Binder Design Against a DUF6221 Family Protein

The target was a DUF6221 family protein from Streptomyces, and its sequence, possibly one domain of the whole, was: MIELIRWLGEQLDEDERIARAAADYDDGAAHDVVGPPGTWSCLDEAQWFGPQYRGGVIAPRIGQVNAPELGAHTARHDPARVLREIEAKRDLVRFATGIHDHHETFTTGVAARLEKTLRLYALAYADRPGYREEWKP

The starting binder was a nanobody, numbered sequentially from its first residue like the target: EVQLQASGGGLVQPGGSLRLSCAASGITFKHVLTSWYRQAPGKQREVVATIFSELLILYQDSVEGRFTISRDMAKNTVYLQMNSLKPEDTAVYFCNARIPGSPGGNYWGQGTQVTVSS

Predicted complex (target, then binder):
């Protein structure tokens, strides 16, 4: 369990690093953008995605994609959303760390269910270096 | 200088209720495991309830359904509502705060006596 907790924390660290870099990206143009850093939209029928301007939906060009569904997917999984998802996973990892640190105080049933839950979340990263096959459910 | 101040203990008849409070200074309860422990005479200290968030709460089997742990983040206080008290609940109750992954981040309050007797 301790190795799974540590490895999963490292995956969240790397994902957070990338998401923060994308959220902080500045194309050098002056923008009157609304919303938290890393909040993106995709214009209808356009193959562009990026932040919204104040007073309307004008997505400054962060990137261009070959199809509208690719833009919609990319904008729905923007850095701001990814960072919120990472924080929720970190709360679970912190809880699991606390239970593991003091497992003699808690029942083995709690620790076992927590490990199973973490193994399910780790499946999202099963193709990454350092993933162990014994963690598969 | 983390301080935890436990209060609210007392003498109560079987079937009665008490509410314990644990006020913190020098630490906030965000990202912290906060627990109530109890120790009866001649027994080891045991965990009664733990809260990490409103969705992540654990109870000892013997108190589940009777005790409720909660917190008020604005008051930096954790509570233990104890209903349907039994003589077996007689103990000194302690609050504890633990920072996950931090060996030095383990803090105890003073005990408060709960006595359930006719």
């Amino acid at each position: 369990m301790i190795e799974l907790i540590r490895w999963l924390g490292e995956q969240l660290d790397e994902d957070e690093r990338i998401a923060r870099a994308a959220a902080d990206y500045d194309d050098g143009a002056a923008h009157d953008v609304v919303g938290p850093p890393g909040t993106w939209s995709c214009l209808d029928e356009a193959q562009w995605f990026g932040p919204q301007y104040r007073g309307g939906v004008i997505a400054p060009r962060i990137g261009q994609v070959n199809a509208p569904e690719l833009g919609a997917h990319t904008a729905r999984h923007d850095p701001a959303r990814v960072l919120r998802e990472i924080e929720a996973k970190r709360d679970l990892v912190r809880f699991a760390t606390g239970i593991h640190d003091h497992h003699e105080t808690f029942t083995t049933g709690v620790a076992a269910r927590l490990e199973k839950t973490l193994r399910l979340y780790a499946l999202a990263y099963a193709d990454r270096p350092g993933y162990r096959e014994e963690w598969k459910p | 200088e983390v301080q935890l101040q436990a209060s609210g203990g007392g003498l109560v008849q079987p079937g009665g209720s008490l509410r314990l409070s644990c006020a913190a200074s020098g630490i906030t309860f965000k990202h912290v495991l906060t627990s109530w422990y109890r120790q009866a005479p001649g027994k080891q200290r045991e965990v009664v309830a733990t809260i990490f968030s409103e969705l992540l709460i654990l109870y000892q089997d013997s108190v589940e359904g009777r005790f409720t742990i909660s917190r008020d983040m604005a008051k930096n206080t954790v509570y233990l509502q104890m209903n349907s008290l039994k003589p077996e609940d007689t103990a000194v109750y302690f609050c504890n705060a633990r920072i996950p992954g931090s060996p030095g981040g383990n803090y105890w309050g003073q005990g408060t006596q709960v006595t359930v007797s006719s």

Every structure and every change in binding described here was computed by a prediction model, and nothing was tested at the bench.

1. The first mutant carried two changes, L56K in CDR2 and P100L in CDR3. In the parent, the starting design, the binder's Leu56 lay against the target's Phe95, while Pro100 sat among the target's Arg94, Thr97 and Gly98. Computed binding went down sharply, so the parent stayed. The model no longer placed the mutant reliably, leaving no new contacts to read. One plausible factor is that L56K put a positive charge beside greasy Phe95, but the two changes were never separated.

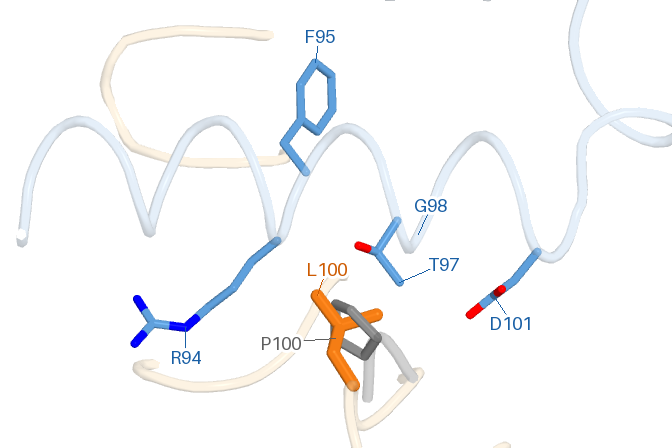
P100L laid onto the earlier design's pose, with the old side chain in gray, the new one in orange, and the target's Arg94, Phe95, Thr97, Gly98 and Asp101 in blue. Here and below, any dashes link polar atoms that lie close in one sampled model; the text counts only contacts that most of the models share.

2. Next came two changes in CDR1, H31Q and L33I. The parent's His31 hydrogen-bonded to the target's Arg94 and rested against it, and Leu33 nestled against Gly98. This mutant was expected to be a much weaker binder, and the parent was kept. Again the model gave no dependable placement. Both swaps look mild on paper, and the contacts do not explain so large a drop or say which change mattered more.

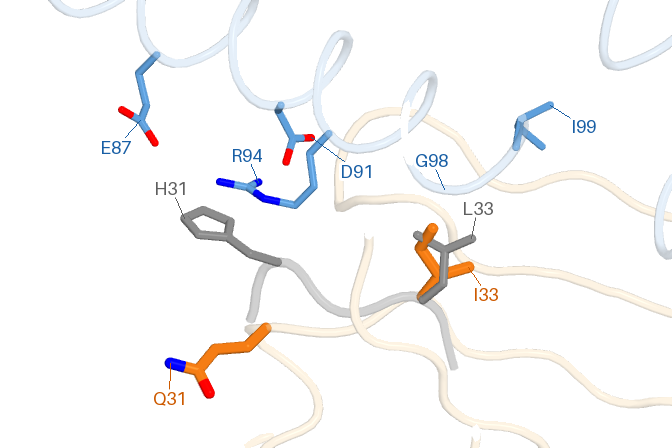
H31Q and L33I, shown with the target's Glu87, Asp91, Arg94, Gly98 and Ile99.

3. The third mutant changed CDR2 twice, with T50I and F52Y. Thr50 had no steady contact with the target, whereas Phe52 packed against Asp91, Arg94 and Phe95. The modelled interaction got stronger, and both changes were carried into a new parent. Tyr52 kept all three of the old contacts and added a hydrogen bond to Asp91. Ile50 now lightly touched Ile99, Phe106 and Thr107, and the binder's Tyr37, itself unchanged, gained a hydrogen bond to His102. A likely reason is that tyrosine keeps phenylalanine's ring and adds a polar hydroxyl, which suits a site where Asp91 lies next to Phe95. The share owed to T50I is unknown.

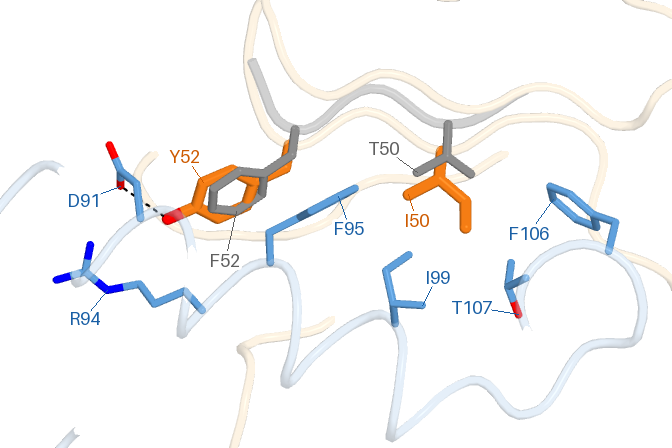
F52Y and T50I, shown with the target's Asp91, Arg94, Phe95, Ile99, Phe106 and Thr107.

4. Four changes then went in together: I50N and Y52F in CDR2, R98G and G101V in CDR3. In the new parent, Ile50 made its light contacts with Ile99, Phe106 and Thr107, and Tyr52 held Asp91 by a hydrogen bond. Arg98 leaned on the target's Asp101 and His102, and Gly101 brushed Thr97 and Asp101. The mutant was predicted to impair binding severely, so the parent stood. No trustworthy interface remained to inspect. R98G does remove the whole side chain that faced Asp101 and His102, which may have contributed, but four changes at once cannot be untangled.

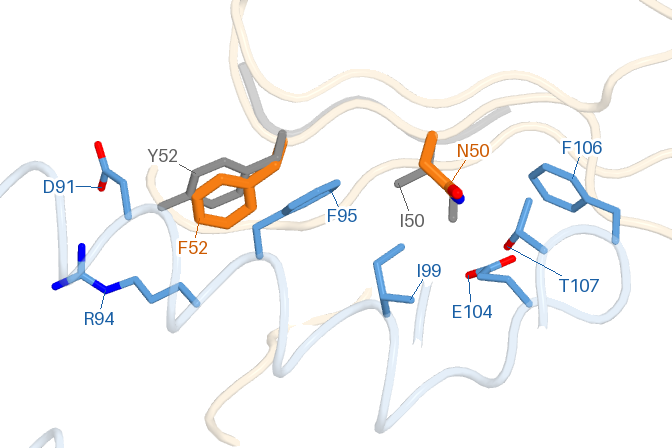
Y52F and I50N, shown with the target's Asp91, Arg94, Phe95, Ile99, Glu104, Phe106 and Thr107.

5. Two CDR2 positions changed here, with Y52W and L58R. Tyr52 was the residue bonded to Asp91 and packed on Arg94 and Phe95, and Leu58 sat in a greasy patch made by the target's Phe95, Ile99 and Val110. Computed binding fell a long way, and the parent did not change. The mutant's position on the target was too uncertain to yield contacts. Arginine's charge would be poorly matched to the patch around Leu58, which is a reasonable inference, though Y52W may share the blame.

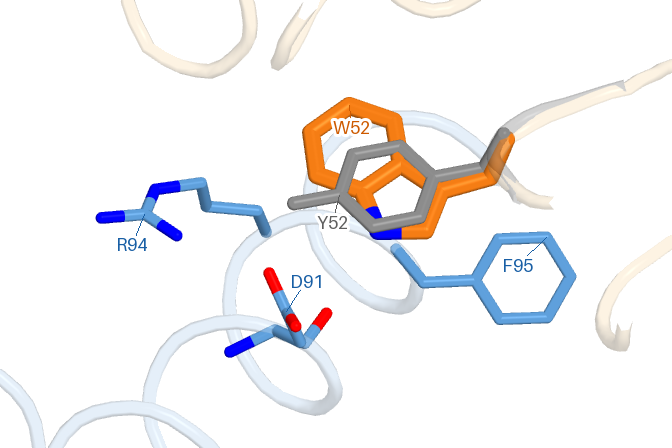
Y52W laid onto the earlier design's pose, with the target's Asp91, Arg94 and Phe95.

6. This mutant combined L33A in CDR1 with Y52H, L56D and Y59D in CDR2. Leu33 packed on Gly98, Tyr52 engaged Asp91, Arg94 and Phe95, Leu56 covered Phe95, and Tyr59 grazed Phe106. The modelled interaction got far weaker, leaving the parent in place. Nothing could be read from the predicted pose with confidence. Two new aspartates beside the phenylalanines at 95 and 106 would put negative charge against greasy surface, a probable but unproven cause.

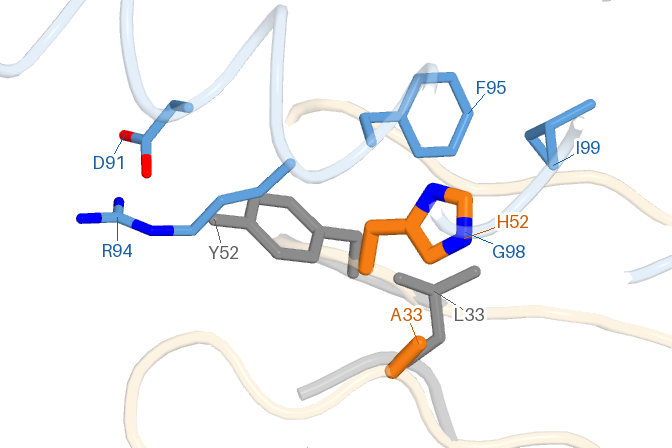
Y52H and L33A laid onto the earlier design's pose, with the target's Asp91, Arg94, Phe95, Gly98 and Ile99.

7. A single change followed, L58S in CDR2, at the leucine packed on the target's Phe95, Ile99 and Val110. It was expected to be a weaker binder, by a plain margin rather than a collapse, and was not carried forward. Here the interface could still be read. Ser58 made only light contact with Phe106 and Val110, while the neighboring Leu56 picked up Leu92. With no other change present, the loss belongs to L58S. Serine is smaller and more polar than leucine, so it probably covers this greasy patch less well.

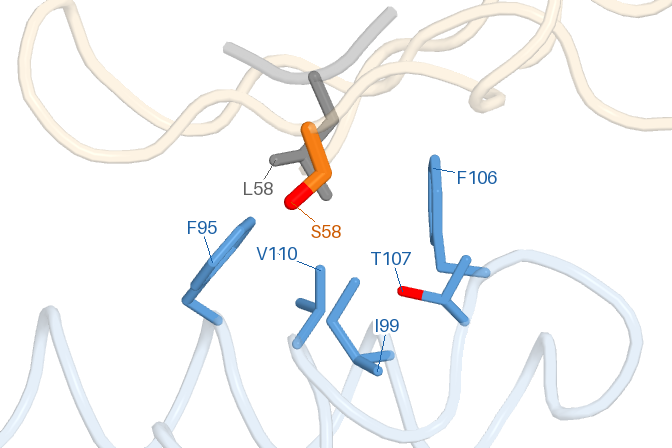
L58S, shown with the target's Phe95, Ile99, Phe106, Thr107 and Val110.

8. Three CDR2 changes, Y52D, L56V and L58F, were joined by R98G in CDR3. The parent's Tyr52 bonded to Asp91, Leu56 lay on Phe95, Leu58 filled the patch of Phe95, Ile99 and Val110, and Arg98 met Asp101 and His102. Predicted binding was badly impaired, so the parent held its place. The model offered no settled interface. Y52D would set one negative charge near another, the target's Asp91, and repulsion there is a fair guess. L56V and L58F stayed greasy, but their own effects are hidden.

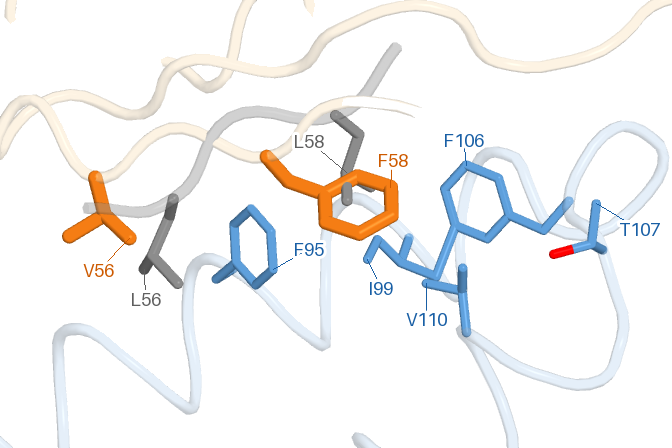
L58F and L56V, shown with the target's Phe95, Ile99, Phe106, Thr107 and Val110.

9. H31Q returned, this time with P100A in CDR3. In this parent His31 hydrogen-bonded to both Glu87 and Arg94 of the target, and Pro100 packed on Arg94, Thr97 and Gly98. Computed binding dropped steeply and neither change was kept. Once more there was no pose worth interpreting. At position 100, the larger leucine and the smaller alanine had now both done badly, each in company, which hints that proline's own shape matters there.

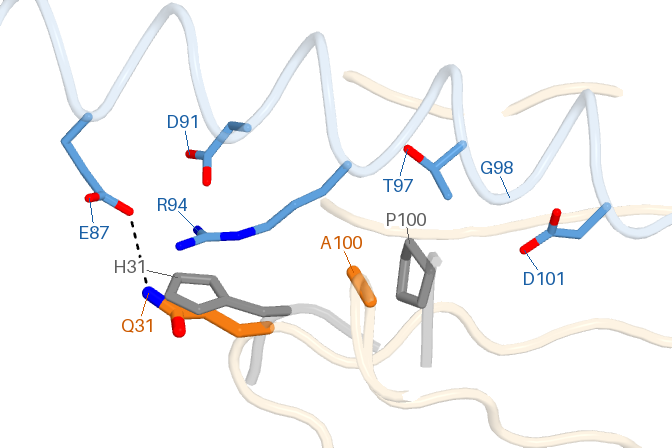
H31Q and P100A, shown with the target's Glu87, Asp91, Arg94, Thr97, Gly98 and Asp101.

10. The tenth mutant had one change, L56Y in CDR2, where the parent's leucine packed on the target's Phe95 alone. The mutant was predicted to improve binding, and L56Y joined the parent. Tyr56 stayed on Phe95 and also reached Asp91 and Leu92. Since this change stood alone, the gain is its own. Tyrosine's larger, partly polar ring probably suits a spot that mixes greasy and acidic residues.

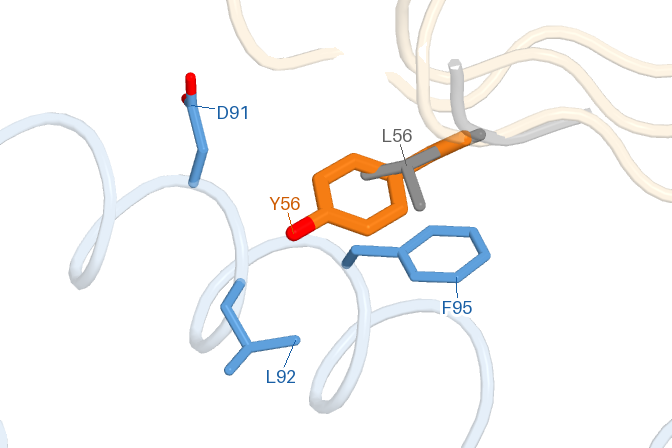
L56Y, shown with the target's Asp91, Leu92 and Phe95.

11. Four changes were spread over the three loops: H31T, I50V, Y56Q and R98P. His31 bonded to Glu87 and Arg94, Ile50 packed on His102 and Phe106, the newly adopted Tyr56 covered Asp91, Leu92 and Phe95, and Arg98 touched Asp101 and His102 lightly. This was expected to be a far weaker binder, and the parent remained. The prediction fixed no clear contacts. Y56Q gives up an aromatic ring next to Leu92 and Phe95, which may be part of the story, but no single change can be charged with the result.

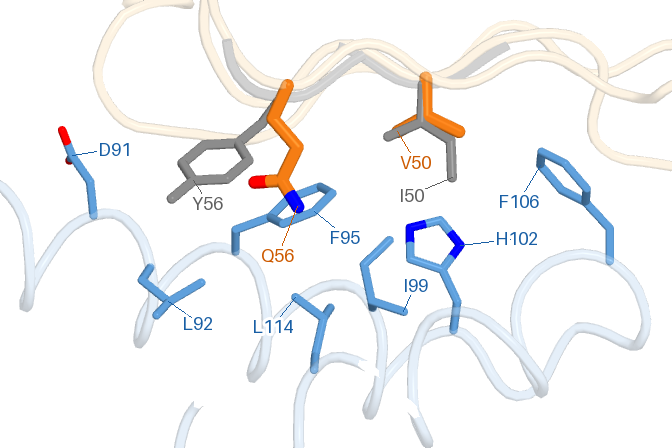
Y56Q and I50V laid onto the earlier design's pose, with the target's Asp91, Leu92, Phe95, Ile99, His102, Phe106 and Leu114.

12. Here S35T in CDR1 and G101R in CDR3 accompanied Y52D and L58S in CDR2. Ser35 grazed His102, Tyr52 and Leu58 made their usual contacts with the helices, and the backbone of Gly101 hydrogen-bonded to the target's Asp101. The modelled interaction weakened drastically, and the parent was retained. No believable binding pose came out. L58S had already cost binding by itself, and Y52D again brought a negative charge toward Asp91, so those two are suspects. The effects of S35T and G101R stay open.

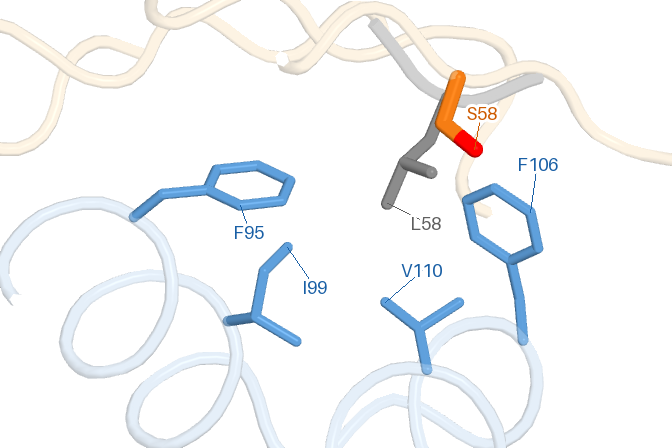
L58S laid onto the earlier design's pose, with the target's Phe95, Ile99, Phe106 and Val110.

13. Two tyrosines in CDR2 were replaced, through Y52F and Y56K. Tyr52 gave the hydrogen bond to Asp91 and packed on Asp91, Arg94 and Phe95, and Tyr56 lay over Asp91, Leu92 and Phe95. Computed binding went down, though without a collapse, and the parent stayed. Phe52 kept its packing but lost the hydrogen bond. Lys56 formed a salt bridge with Asp91 and held on to Phe95, yet no longer met Leu92, and His31 lost its bond to Glu87. It seems the new salt bridge did not repay what the two tyrosines had supplied together.

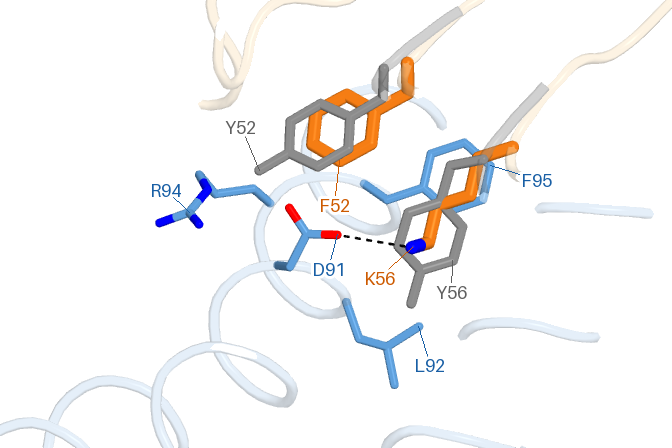
Y52F and Y56K, shown with the target's Asp91, Leu92, Arg94 and Phe95.

14. Y59V in CDR2 was combined with three CDR3 changes, R98H, G104E and N106W. Tyr59 barely met Phe106, Arg98 made light contact with Asp101 and His102, and neither Gly104 nor Asn106 had a steady contact. The mutant was expected to be a stronger binder, and all four changes entered the parent. His98 now hydrogen-bonded to Asp101 and packed on it, while Trp106 packed on Asp101 and His102. Val59 touched Phe106 as faintly as before, Glu104 found no partner, Ile50 added Ile99, and His31 lost its bond to Glu87. The new contacts from His98 and Trp106 are the likeliest source of the gain, but the four were not tested apart.

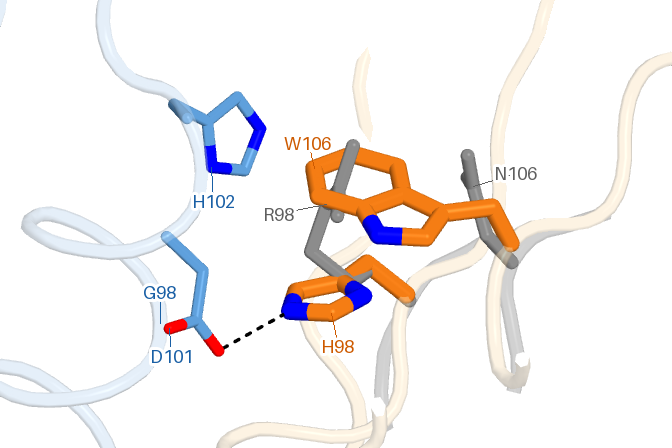
R98H and N106W, shown with the target's Gly98, Asp101 and His102.

15. One change was made in CDR1, L33K, at a leucine that packed on the target's Gly98 and His102. Predicted binding was impaired heavily, and the parent kept its leucine. The model lost any firm placement of the nanobody. As the only change, L33K accounts for the fall. Most likely a long, charged side chain is a poor substitute for a compact greasy one at this close contact.

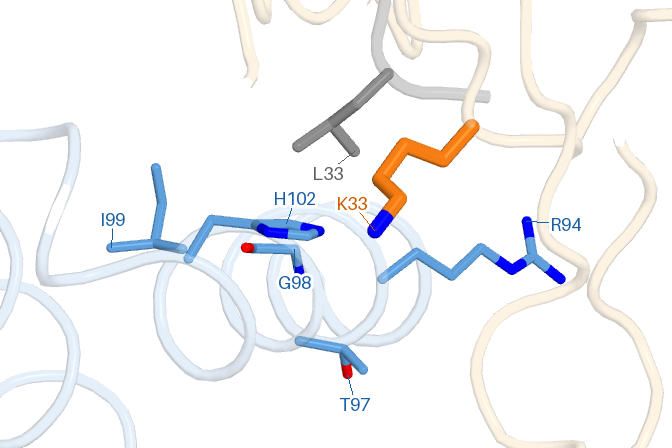
L33K, shown with the target's Arg94, Thr97, Gly98, Ile99 and His102.

16. The sixteenth mutant paired I50T with Y56L, both in CDR2. Ile50 packed on Ile99 and His102, and Tyr56 on Asp91, Leu92 and Phe95. It was expected to be a weaker binder, by a plain step, so the parent stood. Thr50 only skimmed Ile99 and Phe106 and lost His102, whereas Leu56 met the same three residues as the tyrosine had. The visible loss is therefore at position 50, where threonine is less greasy than isoleucine, though a cost from Y56L cannot be excluded.

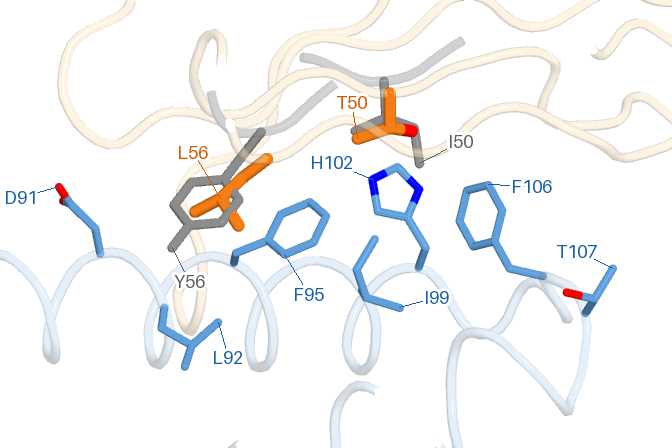
Y56L and I50T, shown with the target's Asp91, Leu92, Phe95, Ile99, His102, Phe106 and Thr107.

The best design overall was the fourteenth mutant, with T50I, F52Y, L56Y, Y59V, R98H, G104E and N106W. It was predicted to bind far more strongly than the start, with moderate confidence in the modelled interface. Its sequence was: EVQLQASGGGLVQPGGSLRLSCAASGITFKHVLTSWYRQAPGKQREVVAIIYSELYILVQDSVEGRFTISRDMAKNTVYLQMNSLKPEDTAVYFCNAHIPGSPEGWYWGQGTQVTVSS

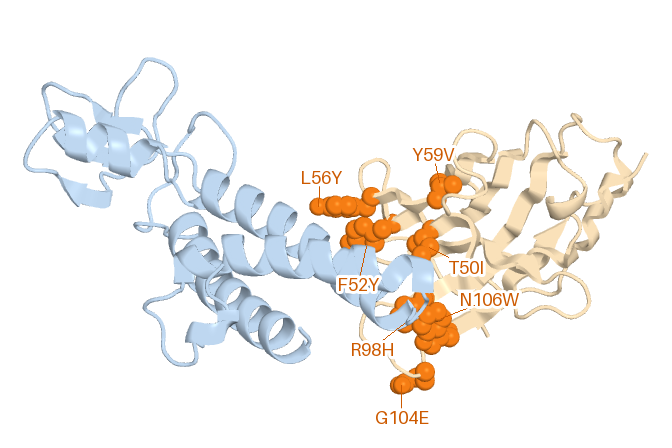
The whole final complex, with the target in pale blue, the binder in pale orange, and the side chains that differ from the start as orange spheres.

What did this target want from a binder? The predictions favored greasy side chains facing Phe95, Gly98, Ile99, Phe106 and Val110. Leucine at 33 and 58 had the clearest support, because L33K and L58S each cost binding alone. Isoleucine at 50 fitted the same pattern, but was only ever tested in combinations. Beside Asp91, the predictions favored tyrosine, a ring with a polar end. At 56 it helped by itself, while at 52 it arrived with T50I, and every replacement tried there came in a weaker mutant with other changes.

Near Asp101 and His102, histidine at 98 and tryptophan at 106 looked favorable, though they were introduced together. His31, Pro100 and Gly101 were best left alone on this evidence, since every mutant that altered them fell sharply, always with other changes present. The things to avoid were charge in the greasy patch, with L33K the cleanest case, and probably negative charge facing Asp91. A new salt bridge was no guarantee either, as Y56K showed in company with Y52F.